Engineer: What surface does this minibinder cover?

Analyst: A mostly helical face of an ABC transporter protein from Bacillales, possibly a single domain, where aromatic side chains lie among acidic ones. The structures and all changes in binding are predictions, not measurements.

Engineer: The target sequence is: MIITDKKLIEIYDNWQEKLDADEWYFSNAFESISKDMSSESAFNYIPEVIYILLNLYEDYLIWETLYFLIDLYRIAETTEIHPTLDKNWSALREHIQKYEDSYSTPYQELKRFLRIKK

The starting binder is: SLKERRRRAIREFEHLVRAKPNATDDEIREIGVEAVRRVGLKPEGDPEFFEQLLALGVEVRDRERARQ

Structure prediction before any mutation:
């Protein structure tokens, strides 16, 4: 079993209460993880985000976390599909598609950015 | 809900601004208009929120410039 970074896991604890108190909560929380990352560190962090995504069951959380994944790719300065993402793509797609609610979702942007056609 | 739309506008806006670290203040305003309209809102419907959003955009742009 893969244990994800506790800082990332804690972002989702009582998230609705935290978000209700602060409209900027997710923006600040994700930035606190990524702000000092090198491009190599951002790329190597991608597995943490993939595993979190597979365990999220709220449309809004999936939406927020997909934008964080895109952010990590911007910091990593690459369009290379991480091996963990490649390995888990079918499961991730099936999971996310249960919650996709618009044509402009970060899911579609991620696919376009990484040139994923399946 | 209106509260959810505001939250999505914020995150949409951050995403768009991070992609354009060389945007001018006028361009950030144009991105802000687009971000709120994507979620069914208008800048004039809540001017205080829109001004807060623009301030966030300037801050996000400046951080992205410093990172690069």
């Amino acid at each position: 079993m893969i244990i994800t970074d506790k800082k990332l896991i804690e972002i989702y604890d009582n998230w609705q209460e935290k978000l209700d108190a602060d409209e900027w909560y997710f923006s600040n929380a994700f930035e606190s993880i990524s702000k000092d990352m090198s491009s190599e560190s951002a790329f190597n962090y991608i597995p943490e985000v993939i595993y979190i995504l597979l365990n999220l069951y709220e449309d809004y959380l999936i939406w927020e976390t997909l934008y964080f994944l895109i952010d990590l790719y911007r910091i990593a300065e690459t369009t290379e599909i991480h091996p963990t993402l490649d390995k888990n793509w079918s499961a991730l797609r099936e999971h996310i598609q249960k919650y996709e609610d618009s044509y402009s979702t970060p899911y579609q942007e991620l696919k376009r950015f990484l040139r994923i056609k399946k | 809900s209106l509260k959810e739309r505001r939250r999505r506008a914020i995150r949409e806006f951050e995403h768009l601004v991070r992609a354009k670290p060389n945007a001018t203040d006028d361009e950030i305003r144009e991105i802000g208009v687009e971000a709120v309209r994507r979620v069914g809102l208008k800048p004039e419907g809540d001017p205080e929120f829109f001004e807060q959003l623009l301030a966030l955009g300037v801050e996000v742009r400046d951080r992205e410039r410093a990172r690069q």

What does Arg7Tyr do in the binder's first helix?

Analyst: Predicted binding is about the same. Arginine lies against target Leu19 and Tyr60 and forms a salt bridge with Asp20. Tyrosine trades that bridge for a hydrogen bond to the Leu19 backbone and contact with target Glu23, perhaps an even exchange. The starting design remains our template, the best so far, on which each variant is built.

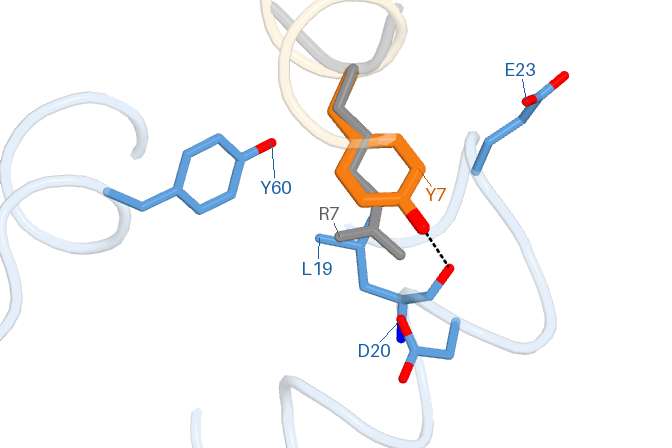
Arg7Tyr near target Leu19, Asp20, Glu23 and Tyr60, with the old side chain gray, the new one orange and target residues blue. Here and below, any dashes link polar atoms that lie close in one sampled model; the text counts only contacts that most of the models share.

Engineer: And Arg11Lys, a turn along?

Analyst: Predicted affinity holds level, so arginine stays. Lysine preserves the positive charge, the bridge to target Glu64 and contact with Trp63, while leaving Ser27 and meeting Tyr67.

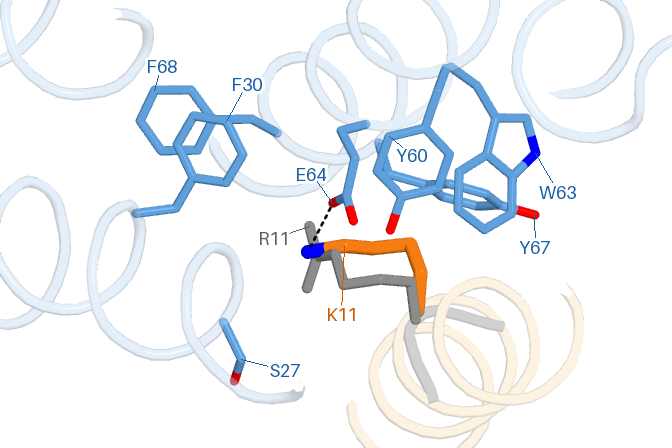
Arg11Lys near target Ser27, Trp63, Glu64 and Tyr67.

Engineer: What about Glu12Trp next door?

Analyst: It is expected to hurt. Glutamate hydrogen-bonds to target Tyr67, and losing that bond may matter, but the tryptophan's placement is too uncertain to support an explanation.

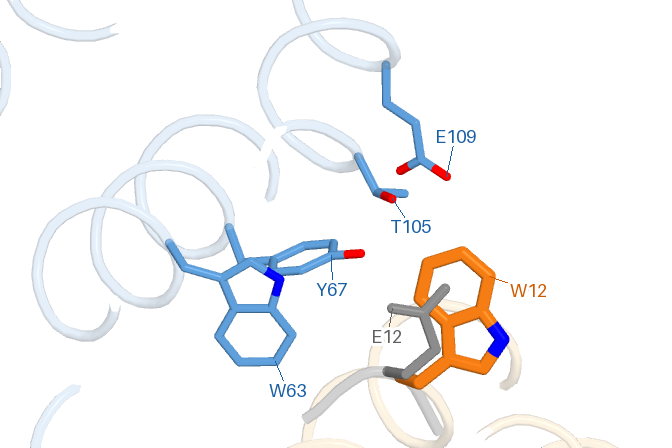
Glu12Trp near target Trp63 and Tyr67.

Engineer: Leu56Trp, in the third helix?

Analyst: Predicted affinity rises sharply, and this variant becomes the template. Leucine rests against target Trp24; tryptophan does too, and also reaches Ser27. Its broad ring probably covers this aromatic patch more fully.

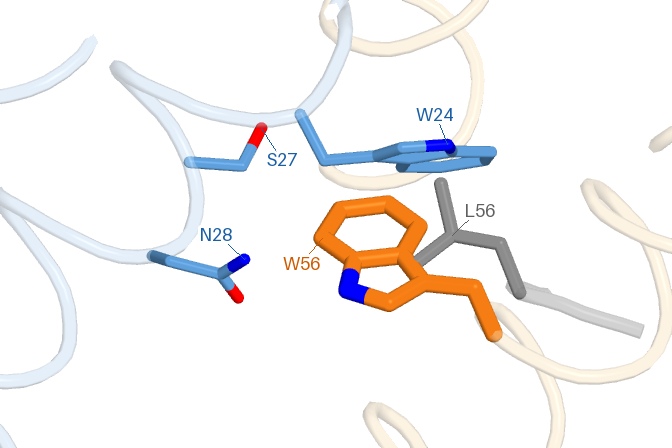
Leu56Trp near target Trp24, Ser27 and Asn28.

Engineer: How does His15Val fare in the first helix?

Analyst: Predicted binding hardly moves, and histidine stays. Valine retains contact with target Tyr67 but gives up the packing and hydrogen bond with Glu109, which suggests those are dispensable here.

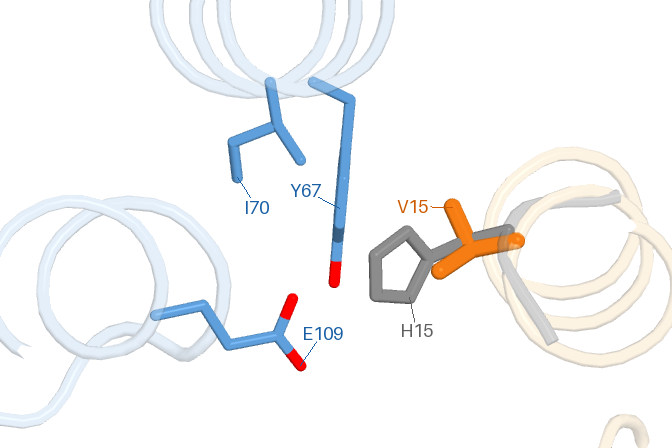
His15Val near target Tyr67, Ile70 and Glu109.

Engineer: What happens with Arg7Trp/Arg8Asn/Phe49Tyr?

Analyst: Predicted binding is weaker. Tryptophan adds contact with target Glu23 and Tyr60 but forfeits the Asp20 bridge. The short asparagine only grazes target Tyr60 and Trp63, where arginine lay snugly, and position 49 in the third helix remains peripheral. No single replacement can be blamed.

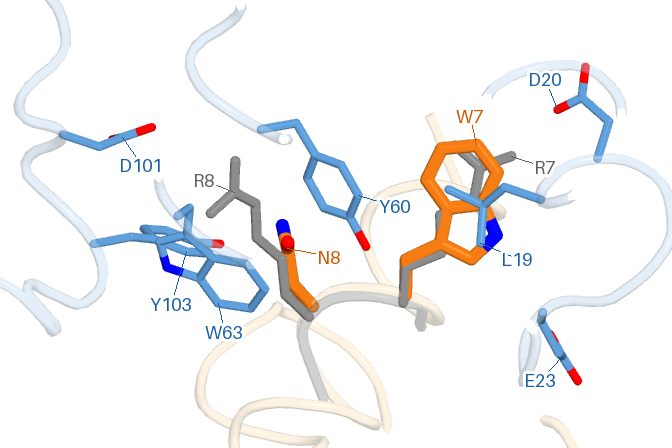
Arg7Trp/Arg8Asn near target Leu19, Asp20, Tyr60 and Trp63.

Engineer: And Arg8Lys/Ile10Leu/Glu64Gly?

Analyst: Predicted affinity falls steeply. In the first helix, position 8 loses target Tyr60 and position 10 loses target Glu23. In the third, glycine removes a faint contact with target Arg74 and may loosen the helix. Binder Arg18 also loses its bridge to target Glu31, so several causes are possible.

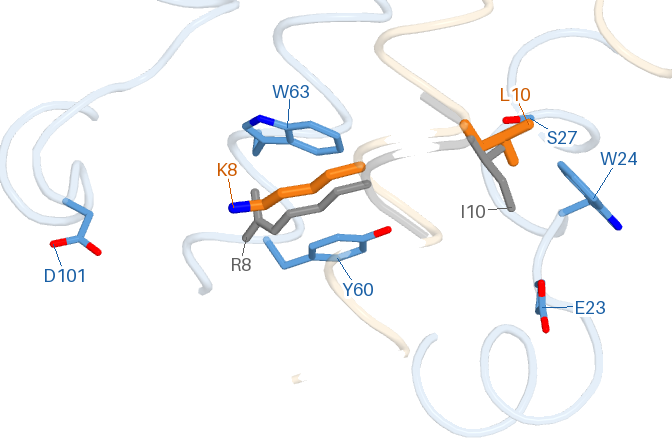
Arg8Lys/Ile10Leu near target Glu23, Trp24, Tyr60 and Trp63.

Engineer: What about Glu64Tyr alone?

Analyst: That is expected to hurt. Either side chain only brushes target Arg74, though binder Arg18 stops resting against that residue. Removing a negative charge near the target's arginine may be the cost.

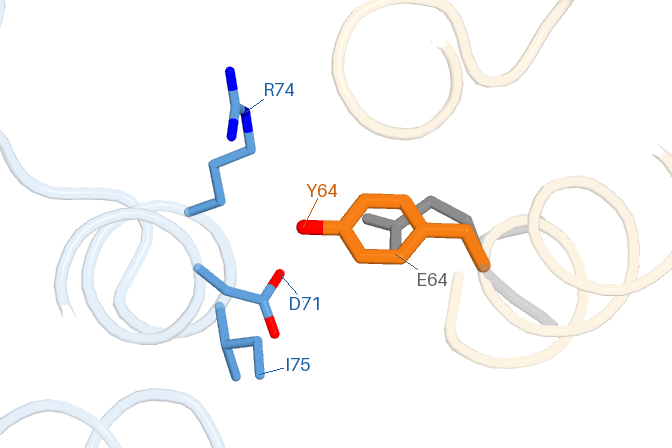
Glu64Tyr near target Asp71, Arg74 and Ile75.

Engineer: Leu53Ser, also in the third helix?

Analyst: Predicted affinity falls. Both residues merely skim target Trp24, so the contacts don't explain it. A small polar serine might support the binder's fold less well.

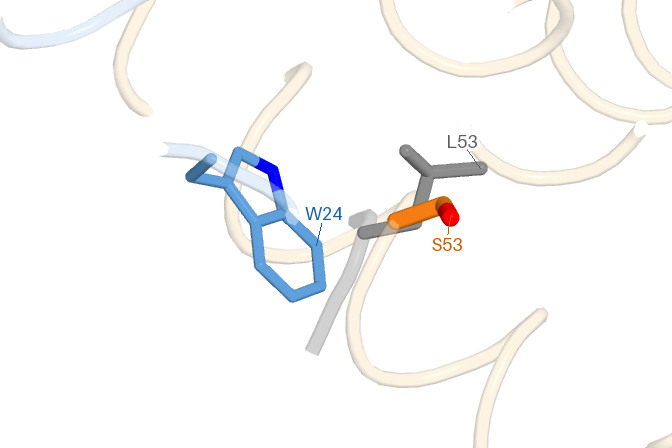
Leu53Ser near target Trp24.

Engineer: And its neighbor, Gln52Trp?

Analyst: Predicted binding is much weaker. Glutamine sits at the fringe of target Trp24, and the new ring cannot be placed reliably. It may be too bulky, but that is conjecture.

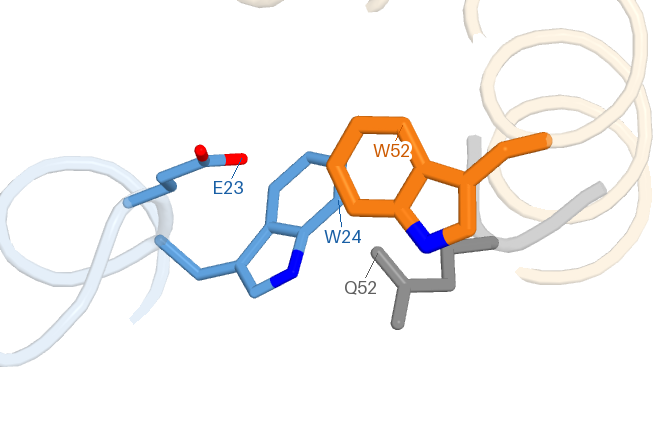
Gln52Trp near target Glu23 and Trp24.

Engineer: How about Arg7His/Ile10Val/Phe49Ile?

Analyst: Together they are expected to hurt. Histidine meets target Leu19 and Tyr60 without bridging to Asp20, which pairs with binder Lys3 instead. Valine keeps target Trp24 but loses Glu23, and position 49 loses its light touch on both. Binder Glu4 also approaches the like-charged target Asp59. These effects can't be separated.

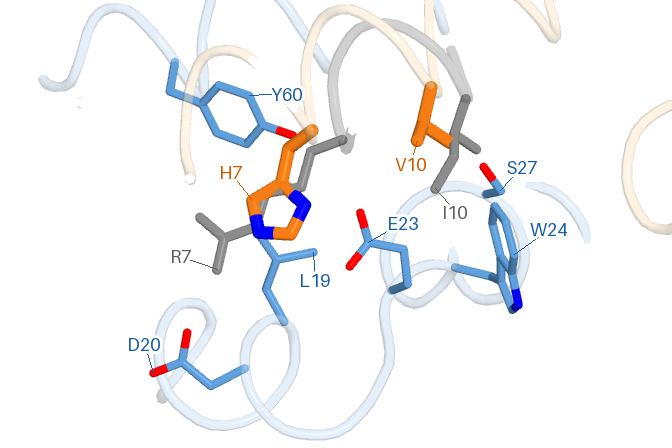
Arg7His/Ile10Val near target Leu19, Asp20, Glu23 and Trp24.

Engineer: What does Arg7Pro do?

Analyst: Predicted binding is much stronger, and proline joins Trp56 in the template. It gives up the bridge to target Asp20 but sits against Leu19 and Glu23, while binder Glu4 gains contact with target Tyr60. Proline often disrupts helices; here its compact ring may allow a closer fit.

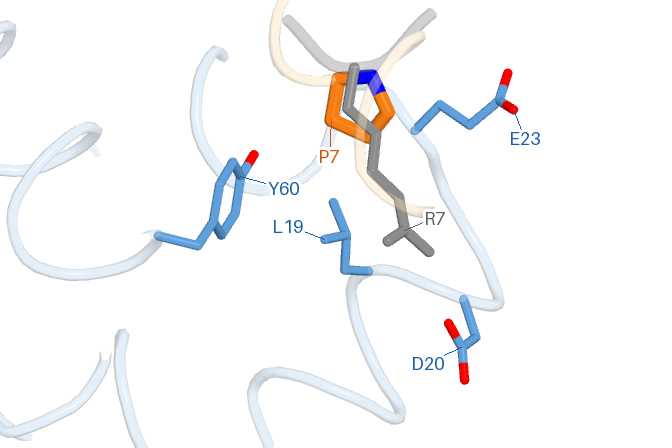
Arg7Pro near target Leu19, Asp20, Glu23 and Tyr60.

Engineer: And Ser1His/His15Leu/Trp56Lys?

Analyst: Predicted affinity falls a long way. Position 1, at the binder's tip, has no lasting contact either way. Leucine loses the hydrogen bond to target Glu109, and binder Glu64 loses a bridge to target Arg74. Lysine still touches target Trp24 and adds a bridge to Glu31. Given the earlier single replacements, losing the ring at 56 is a plausible cause, though it isn't isolated here.

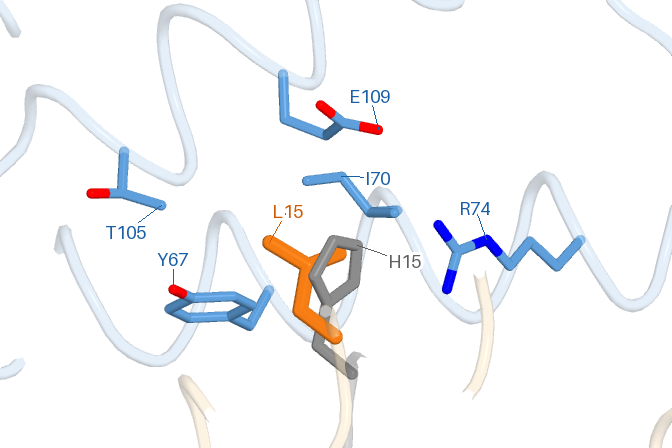
His15Leu near target Tyr67 and Glu109.

Engineer: Ala19Leu, late in the first helix?

Analyst: Predicted binding is essentially unchanged, so alanine stays. Neither residue makes steady contact with the target.

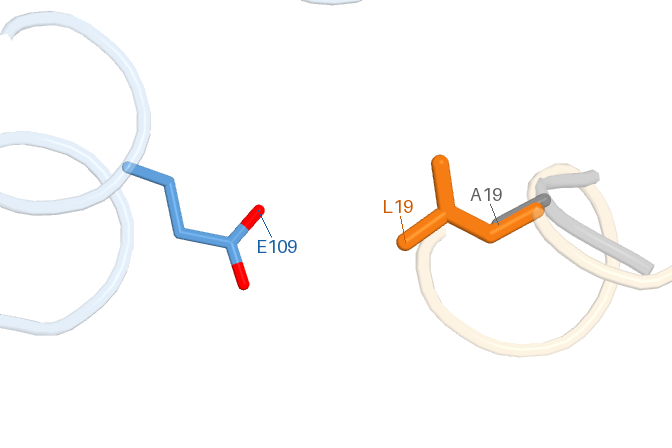
Ala19Leu with target Glu109.

Engineer: What about Pro7Arg/Glu12Ile/Arg18Lys, all in that helix?

Analyst: The combination is expected to help and becomes the template. Arg7 regains target Asp20 and Tyr60. Isoleucine keeps contact with target Trp63 but loses Tyr67. Lysine keeps the bridge to target Asp71 and adds one to Glu31. Since proline alone was favored over arginine, the gain probably comes from position 12, position 18 or the combination, perhaps because a more positive helix suits this acidic face.

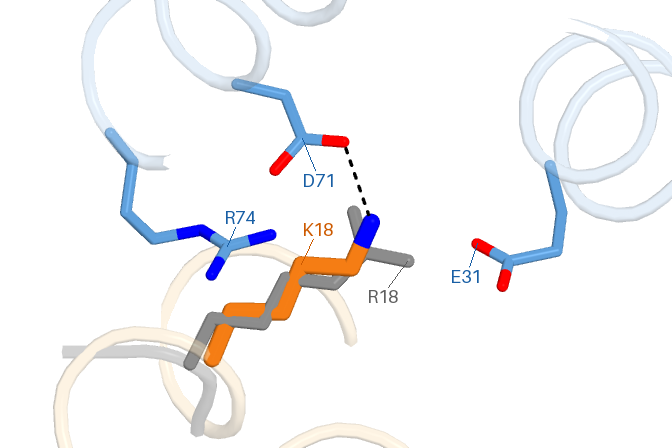
Arg18Lys near target Glu31, Asp71 and Arg74.

Engineer: Gly32Ala, in the second helix?

Analyst: There is no real shift in predicted affinity, and glycine stays. Alanine generally suits helices better, but neither residue engages the target.

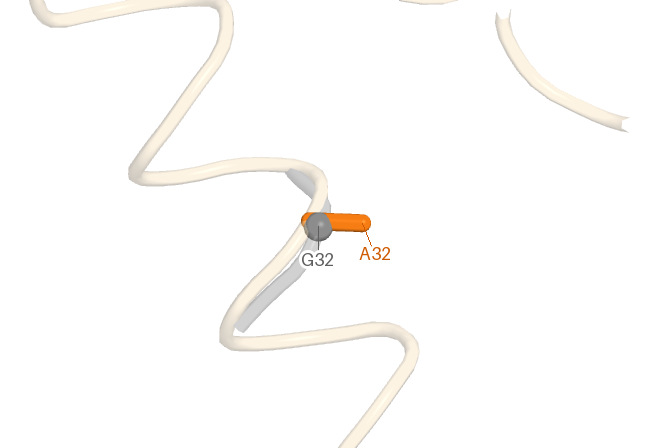
Gly32Ala, with no target residue close enough to be drawn.

Engineer: And Ile10Leu by itself?

Analyst: It is expected to hurt badly. Isoleucine nestles against target Glu23 and Trp24, whereas leucine keeps only Trp24, and binder Arg6 loses its packing against Glu23 too. The two side chains are the same size, so the position of the branch probably matters.

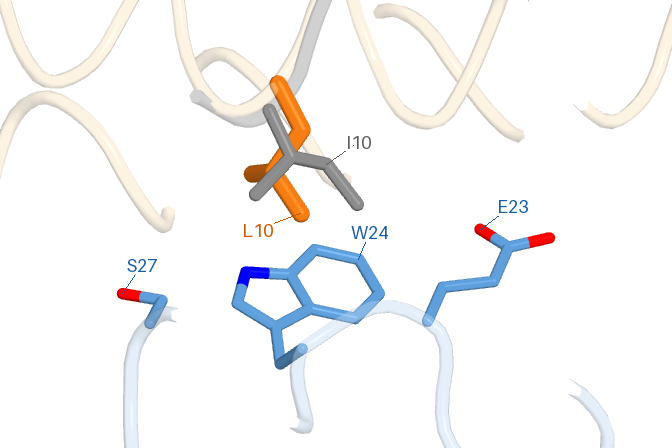
Ile10Leu near target Glu23, Trp24 and Ser27.

Engineer: What does Arg6His do, a turn earlier?

Analyst: Predicted binding is far weaker. Histidine still touches target Glu23, but a hydrogen bond replaces arginine's salt bridge. Binder Gln52 also loses its packing with target Trp24, and binder Glu64 its bridge to target Arg74. The shorter, mostly neutral side chain seems a poor substitute.

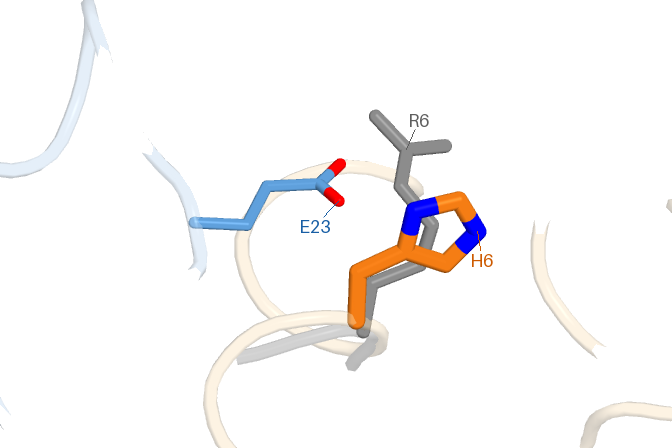
Arg6His near target Glu23.

Engineer: Which design comes out best overall?

Analyst: The one carrying Glu12Ile/Arg18Lys/Leu56Trp. Its predicted binding is much stronger than the starting design's, and its interface is modelled with confidence. Its sequence is: SLKERRRRAIRIFEHLVKAKPNATDDEIREIGVEAVRRVGLKPEGDPEFFEQLLAWGVEVRDRERARQ

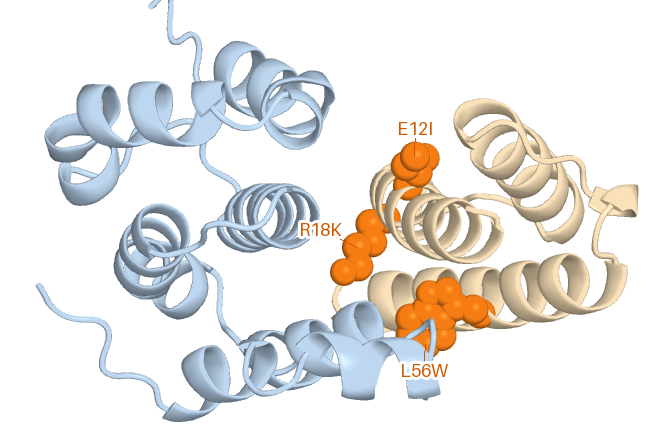
The final complex, with the target pale blue, the binder pale orange and side chains that differ from the start as orange spheres.

Engineer: So what does this target want from a binder?

Analyst: The predictions favor a close fit around target Glu23 and Trp24: tryptophan at binder position 56, isoleucine at 10 and arginine at 6. Single replacements support each.

They also favor a positive first helix. Binder Arg7, Arg8 and Arg11 pair with target Asp20, Asp101 and Glu64 respectively while covering the aromatic patch around Tyr60 and Trp63. Binder Lys18 bridges to target Glu31 and Asp71, though its benefit and that of binder Ile12 appear only in combination. There is some freedom: position 11 accepts lysine, 15 accepts valine, and 7 accepts tyrosine and, in one template, strongly prefers proline.

The predictions argue against leucine at binder position 10, histidine at 6, tryptophan at 12 or 52, serine at 53, and giving up the glutamate at 64 that faces target Arg74.